The target is ketosteroid isomerase from a Crocinitomicaceae bacterium: MTNFGSIEENKAIIQNLYAFFKSGEGAKIAAIFHPKIEWKQMEGFPNGGTYIGTKEVFKNVFSQFANQWSGWEAVAEEFIPAGKRVFVLGYYKGKSIEAGKYMEAPLVHIYTLKNGLITHFRQYTDTHVVQNALKK

The starting design is a 70-residue minibinder: NLSPKQEEFAQLYFNFMVLGDGSLKDFYKFLRKKGDKELTDLFKDYWELIKDDEGEKEYEETQDIIDEYN

Co-folded model of the target and the binder:
Amino acid sequence: MTNFGSIEENKAIIQNLYAFFKSGEGAKIAAIFHPKIEWKQMEGFPNGGTYIGTKEVFKNVFSQFANQWSGWEAVAEEFIPAGKRVFVLGYYKGKSIEAGKYMEAPLVHIYTLKNGLITHFRQYTDTHVVQNALKK
Amino acid sequence: NLSPKQEEFAQLYFNFMVLGDGSLKDFYKFLRKKGDKELTDLFKDYWELIKDDEGEKEYEETQDIIDEYN
Repeated sequence: MTNFGSIEENKAIIQNLYAFFKSGEGAKIAAIFHPKIEWKQMEGFPNGGTYIGTKEVFKNVFSQFANQWSGWEAVAEEFIPAGKRVFVLGYYKGKSIEAGKYMEAPLVHIYTLKNGLITHFRQYTDTHVVQNALKK
Repeated sequence: NLSPKQEEFAQLYFNFMVLGDGSLKDFYKFLRKKGDKELTDLFKDYWELIKDDEGEKEYEETQDIIDEYN
């Protein structure tokens, strides 16, 4: 009986997450992370690798976007709930600070949730487009 | 949507755990010192969502402190 509510709750949580990303509401973002969140940036992305824990993600993922890009945004176009996961389709946009190059790159973000908290994140994107925009 | 108290909790958590170097155990002690039962109840609700996800030292110590003050 509760499964239908949980699926819609997970979708709504992730929809709110992207609103919070856009408004820069760090406390609201952190509140939906599990403290041991596994955050995986795709290999080949500038900060490719796995980051464990909310503090690590804020310090080493989110801050790096702000340091390398002007106008950085992950634009969510579609939210697809599937059990304990939510798939997000969309695109990154931004202008590299050092090279001054604008880019848009397609993305898929995959969230796994437990008890309404995000336990896992996985990024897929066009790393060639992203890396090319960082090159002078 | 968060209630005003839930927003206060989220901001204190963020300041203490993300911007600062605090542990969950130390955050609970901090909330106890503030004397606001609603904040400590929110911590216990949060703890119930995460406590079963591995026997890490920090989580064990946090449960001990919660048990000590109950």

The site has a helical half and a half made of loops and strands. On the helical side, binder helix 1 lays F14 against target G26, A27, A30 and F58, with V18 also on F58. The backbone of binder V18 and G20 hydrogen-bonds to target K55, while binder D21 and E7 form salt bridges with target K55 and K28, respectively.

On the other side, binder L49 meets target N115 and L117, and I50 rests on target H34 and P35. Binder D53 hydrogen-bonds to target H34 and K36 and pairs with K114.

Every structure and outcome here comes from a computer model, and none is a laboratory measurement. Mutations are always in the binder. Each design is made from, and compared with, the best so far, called the reference, which is initially the starting design.

What does L49Y do in helix 3? Predicted affinity falls. Leucine touches target N115 and L117 and makes a backbone hydrogen bond to N115, whereas tyrosine keeps only the packing against N115. The rigid ring may fit poorly enough to shift the backbone out of bonding position. L49 stays.

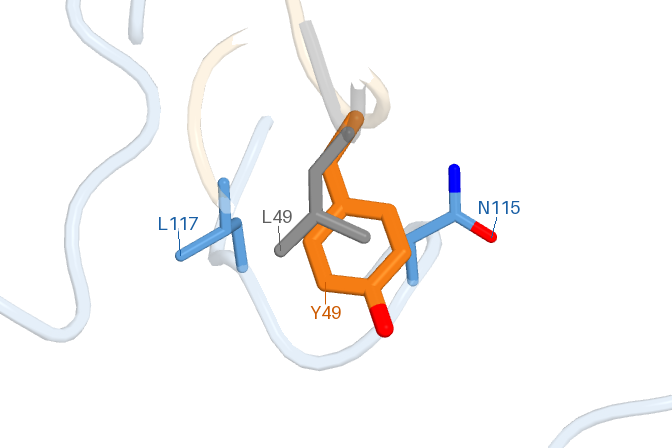
L49Y is shown near target N115 and L117, with the old side chain gray, the new one orange and target residues blue. Here and below, any dashes link polar atoms that lie close in one sampled model; some don't hold up in repeat predictions, and the text doesn't count them.

How does M17E, in helix 1, compare with the reference? It lowers predicted affinity. Methionine and glutamate both only graze target K55, so the added negative charge finds no salt bridge. Meanwhile, neighboring binder V18 loses its backbone hydrogen bond to K55, which suggests an indirect cost. The mutation is dropped.

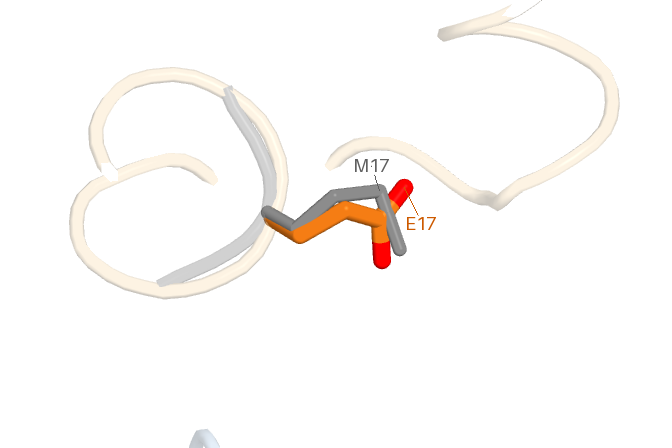
M17E is shown in close-up, with no target residue near enough to draw.

What happens with V18R, one position along? Predicted affinity falls sharply, and valine is kept. Arginine still reaches target F58 but lacks valine's backbone hydrogen bond to K55. Binder E7 also loses its salt bridge to target K28, although binder Y46 gains contact with target L117. A long, positive side chain probably suits neither the aromatic surface nor the lysine beside it.

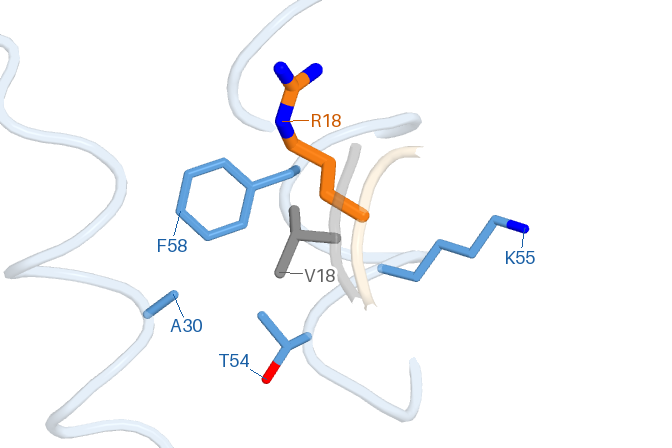
V18R is shown with target A30, T54, K55 and F58.

Does Y59E, in helix 4, change anything? Predicted affinity holds about level. Neither tyrosine nor glutamate makes lasting contact with the target, which likely explains why so large a chemical change matters so little. The reference is unchanged.

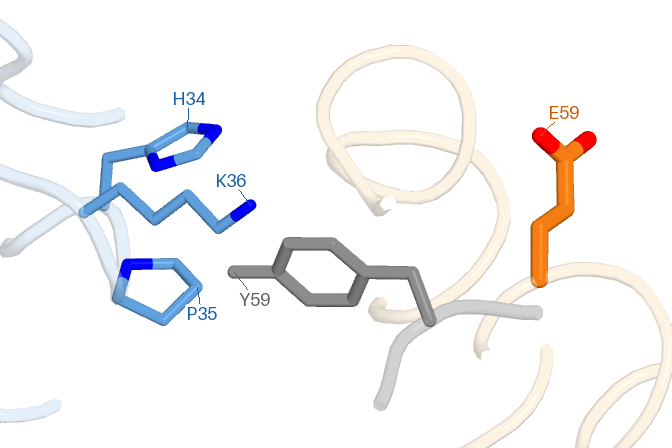
Y59E is shown with target H34, P35 and K36.

What is the effect of E54M, in the loop after helix 3? Predicted affinity rises. Glutamate only brushes target K36, while methionine lies against both P35 and K36. A flexible, nonpolar side chain plausibly suits the proline ring and the hydrocarbon stem of the lysine.

Binder E58 also gains a salt bridge to K36, so that lysine now has both packing and a charge partner. These gains appear to outweigh the loss of binder L49's contact with target L117 and of binder D53's backbone hydrogen bond to K36. This design becomes the reference.

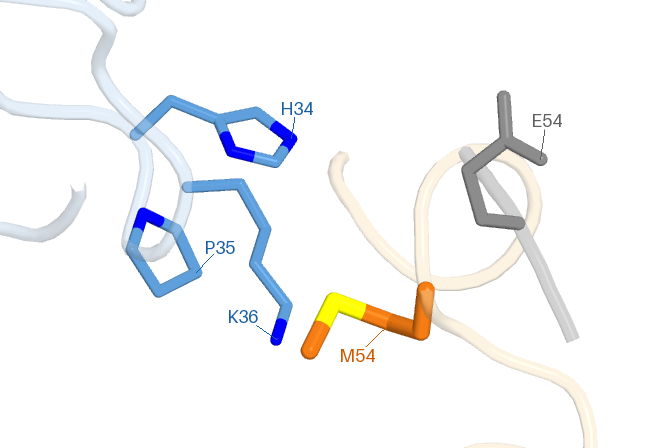
E54M is shown with target H34, P35 and K36.

How does F14R/I50L/K57D fare? Predicted affinity drops steeply, and the model cannot place the binder reliably, so there are no new contacts to read. In the reference, F14 covers target G26, A27, A30 and F58, I50 sits on target H34 and P35, and K57 is away from the contacts. Putting a charge on the nonpolar patch under F14 is a plausible cause, but the three mutations cannot be separated. None is kept.

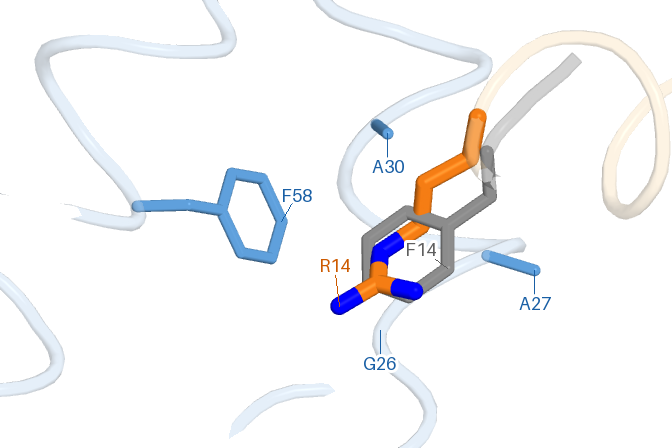
F14R is overlaid on the reference's pose, with target G26, A27, A30 and F58.

What about L49K? There is little change in predicted affinity, and the reference stands. Lysine keeps leucine's packing and backbone hydrogen bond at target N115. It also reaches L117, and binder A10 settles against target A27, but these additions bring no clear benefit.

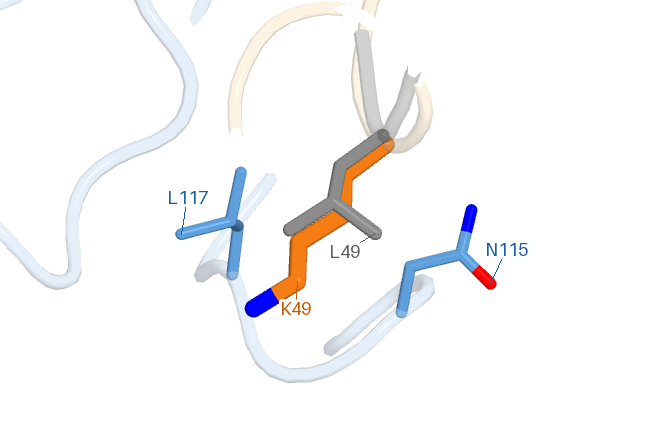
L49K is shown with target N115 and L117.

And L49N, at the same position? Predicted affinity again stays about the same, so leucine remains. Asparagine preserves both the packing and the backbone hydrogen bond at target N115. Leucine, lysine and asparagine differ in chemistry but all keep that bond, while tyrosine loses it. The backbone's placement therefore seems to matter more here than a hydrophobic side chain.

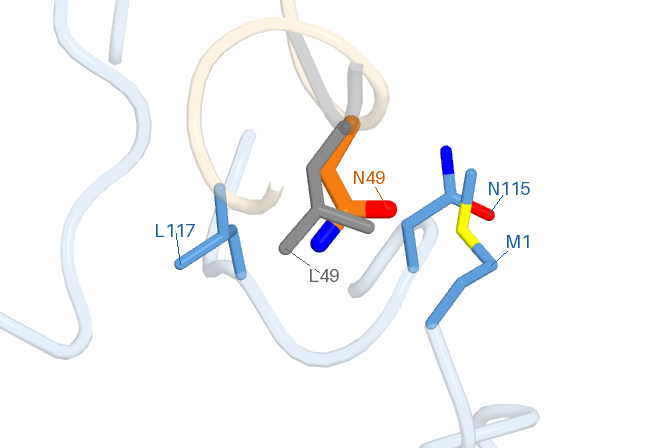
L49N is shown with target M1, N115 and L117.

What follows from E7D, early in helix 1? Predicted affinity is essentially unmoved. In the current reference, E7 only skims target K28, without the salt bridge seen at the start, and the shorter aspartate does likewise. There seems to be little to lose, and the mutation is not adopted.

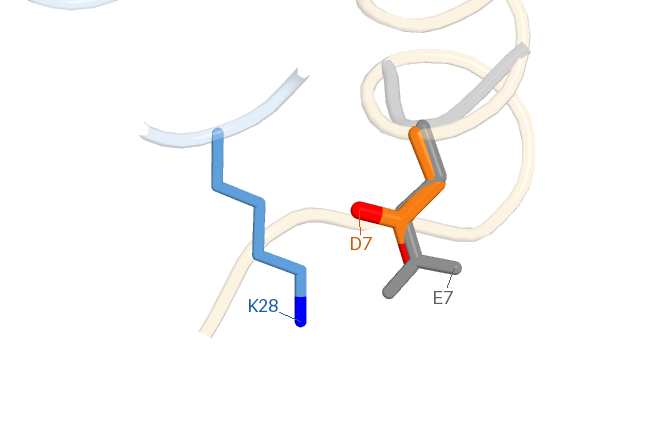
E7D is shown with target K28.

How does the design respond to G20Q, at the end of helix 1? Predicted affinity falls. Glycine's backbone hydrogen-bonds to target K55, but glutamine makes no persistent contact, and binder V18 loses its bond to K55 too. Glycine can adopt backbone angles that other residues find costly, and this turn may need them to face the lysine. G20 stays.

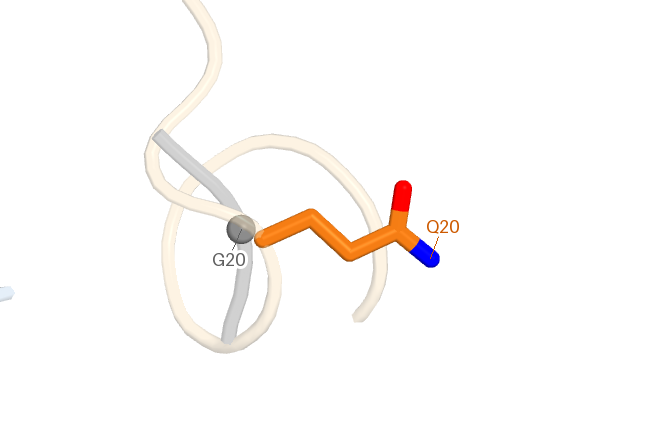
G20Q is shown in close-up, with no target residue within drawing range.

Where does A10L/F14V/G20Y lead? It brings a large fall in predicted affinity and is discarded. Leucine rests on target A31, which alanine only grazes. Valine, however, retains just A27 from the broad patch under F14, and the backbone hydrogen bonds from binder positions 18 and 20 to target K55 disappear.

Elsewhere, binder D21 gains packing against K55, Y46 meets target P35, and I50's backbone replaces D53 in bonding to target H34. The smaller side chain at 14 and the lost glycine are both suspects, though this design isolates neither.

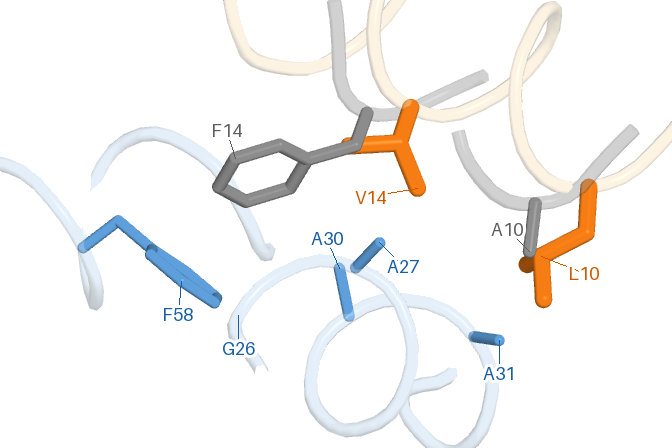
F14V and A10L are shown with target G26, A27, A30, A31 and F58.

Does E58D, in binder helix 4, make a difference? Predicted affinity is about even with the reference, which is retained. Aspartate keeps glutamate's salt bridge to target K36, presumably because the flexible lysine can reach either acid. Binder Y46 gains contact with target P35, and the hydrogen bond to target H34 passes from binder D53 to I50, with no evident net effect.

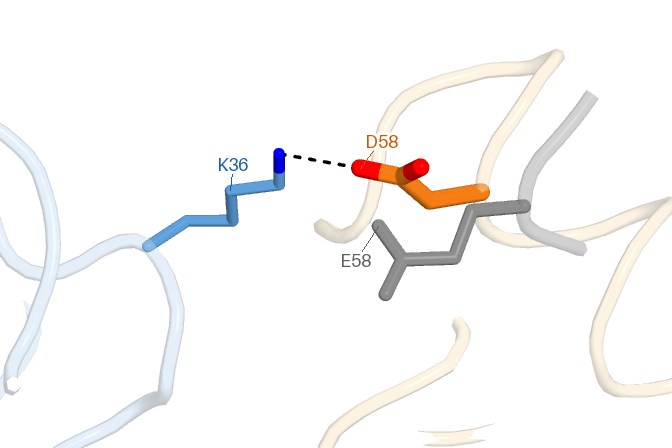
E58D is shown with target K36.

What comes of A10F/V18D/I50H? Predicted affinity falls a long way, and no trustworthy binding arrangement emerges. In the reference, A10 lightly meets target A27 and A31, V18 engages target K55 and F58, and I50 lies on target H34 and P35. The mutations add bulk at the first spot and put charged or polar groups at the other two. Any of them could be responsible, and all are dropped.

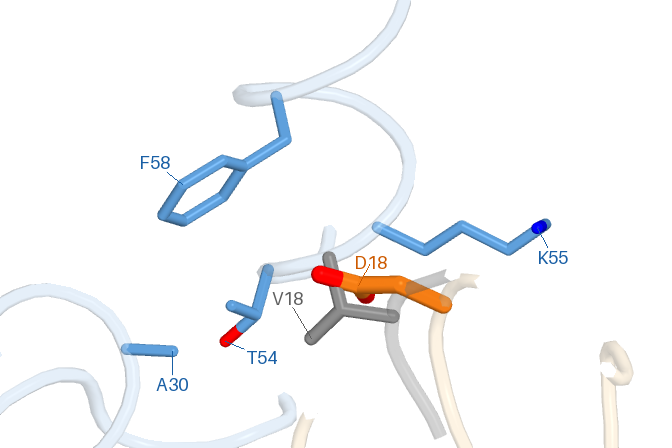
V18D is overlaid on the reference's pose, with target A30, T54, K55 and F58.

How does M54L compare? It leaves predicted affinity roughly where it is. Leucine keeps methionine's contact with target K36 but gives up P35. Since both do about equally well, nonpolar packing along the lysine may count for more than reaching the proline. Methionine stays.

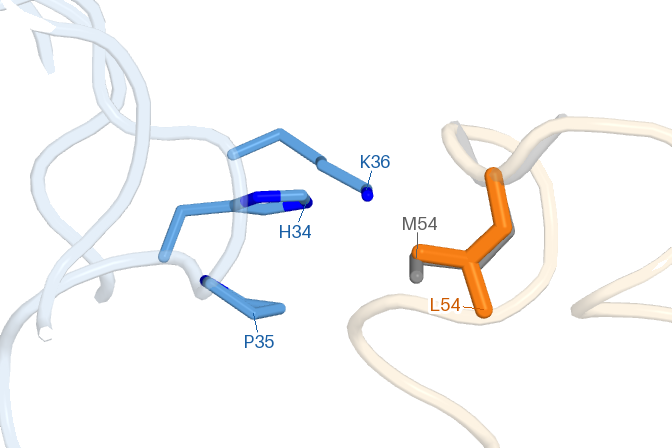
M54L is shown with target H34, P35 and K36.

What does Y13F/L19F/E58F do? Predicted affinity falls steeply, so the reference holds. Binder Y13 brushes target A30 and P35, whereas F13 brushes only A30. Binder F19 loses leucine's faint contact with target K55, and phenylalanine at binder position 58 cannot keep the salt bridge to target K36.

Binder V18's backbone hydrogen bond to K55 also goes, although L49 regains target L117. Weaker engagement of both lysines could explain the fall, but no single mutation can be blamed.

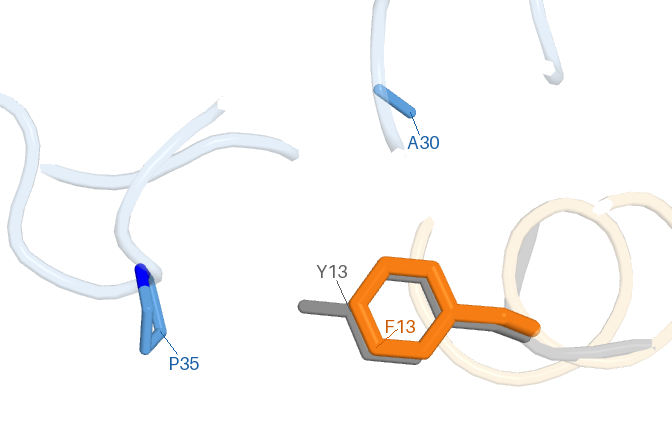
Y13F is shown with target A30 and P35.

What is the result of A10I/M17V/D21G? Predicted affinity rises, and this design becomes the reference. Where alanine only grazes target A27 and A31, isoleucine fits against A27, K28 and A31, plausibly filling spare room along that helix. Valine at 17, like methionine, hardly meets target K55.

Glycine at 21 trades aspartate's salt bridge to K55 for a backbone hydrogen bond, and binder G22 bonds to K55 as well, while V18 and G20 cease to. Across the site, binder Y46 gains target P35, and I50 takes over from D53 in bonding to target H34. Fuller packing and a rearranged turn may both help, but the credit belongs to the three mutations together.

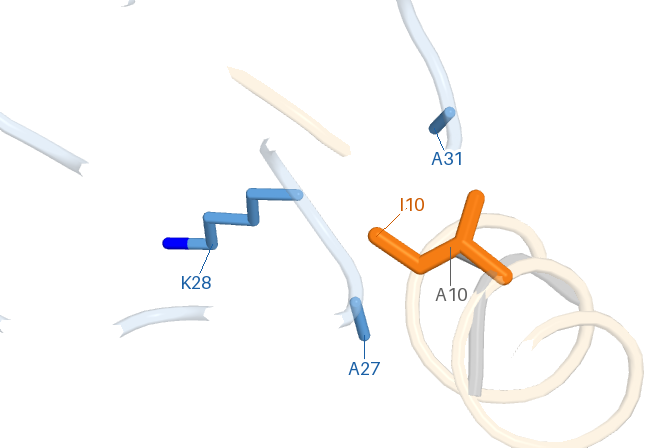
A10I is shown with target A27, K28 and A31.

What happens with D53W, in the loop after helix 3? Predicted affinity falls, and aspartate is kept. D53 lies against target H34 and K114 and forms a salt bridge with K114. Tryptophan spreads over target H34, K36, E38, T119 and H120 but abandons K114. Broader contact with this largely polar surface apparently does not repay the lost charge pair.

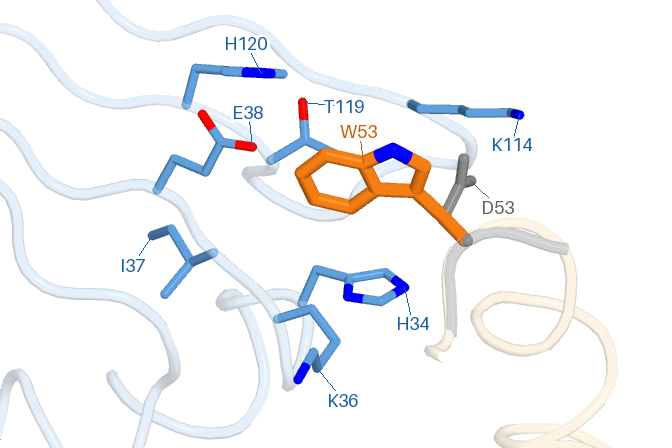
D53W is shown with target H34, K36, I37, E38, K114, T119 and H120.

The best design overall is A10I/M17V/D21G/E54M, with a confidently modelled interface and predicted affinity far above that of the start: NLSPKQEEFIQLYFNFVVLGGGSLKDFYKFLRKKGDKELTDLFKDYWELIKDDMGEKEYEETQDIIDEYN

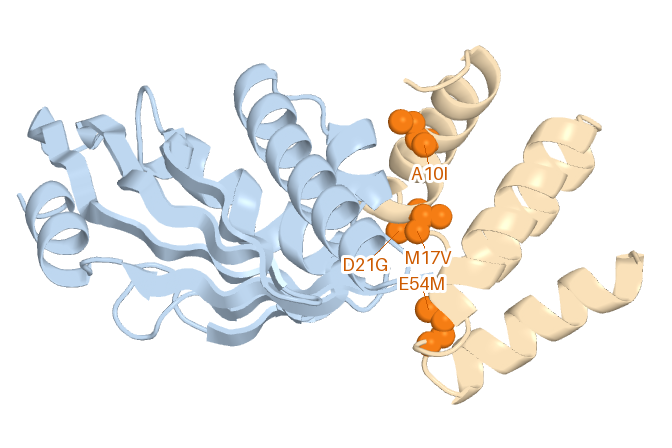
The final complex is shown with the target pale blue, the binder pale orange and the side chains that differ from the start as orange spheres.

On the target's helical side, the predictions favor nonpolar cover for G26, A27, A30, A31 and F58. The binder supplies it with isoleucine at 10, Y13 against target A30, a broad aromatic ring at 14 and a compact valine at 18. Target K55 is met by backbone hydrogen bonds from a glycine-rich turn at binder positions 20 to 22, and the best design needs no salt bridge there.

On the other side, the predictions favor a mix of packing and charge. Binder Y46 and I50 cover target P35, with I50 also bonding to H34. Methionine or leucine at binder 54 lies along target K36, an acid at binder 58 pairs with that lysine, and binder D53 pairs with target K114. Position 49 accepts varied side chains that keep its backbone bond to target N115, and positions 7 and 59 tolerate the changes tried.

The predictions argue against glutamate at 17, arginine at 18, glutamine at 20, tyrosine at 49 and tryptophan at 53. Replacing F14, I50 or the acid at 58 with different chemistry also looks risky, though that evidence comes only from combined mutations.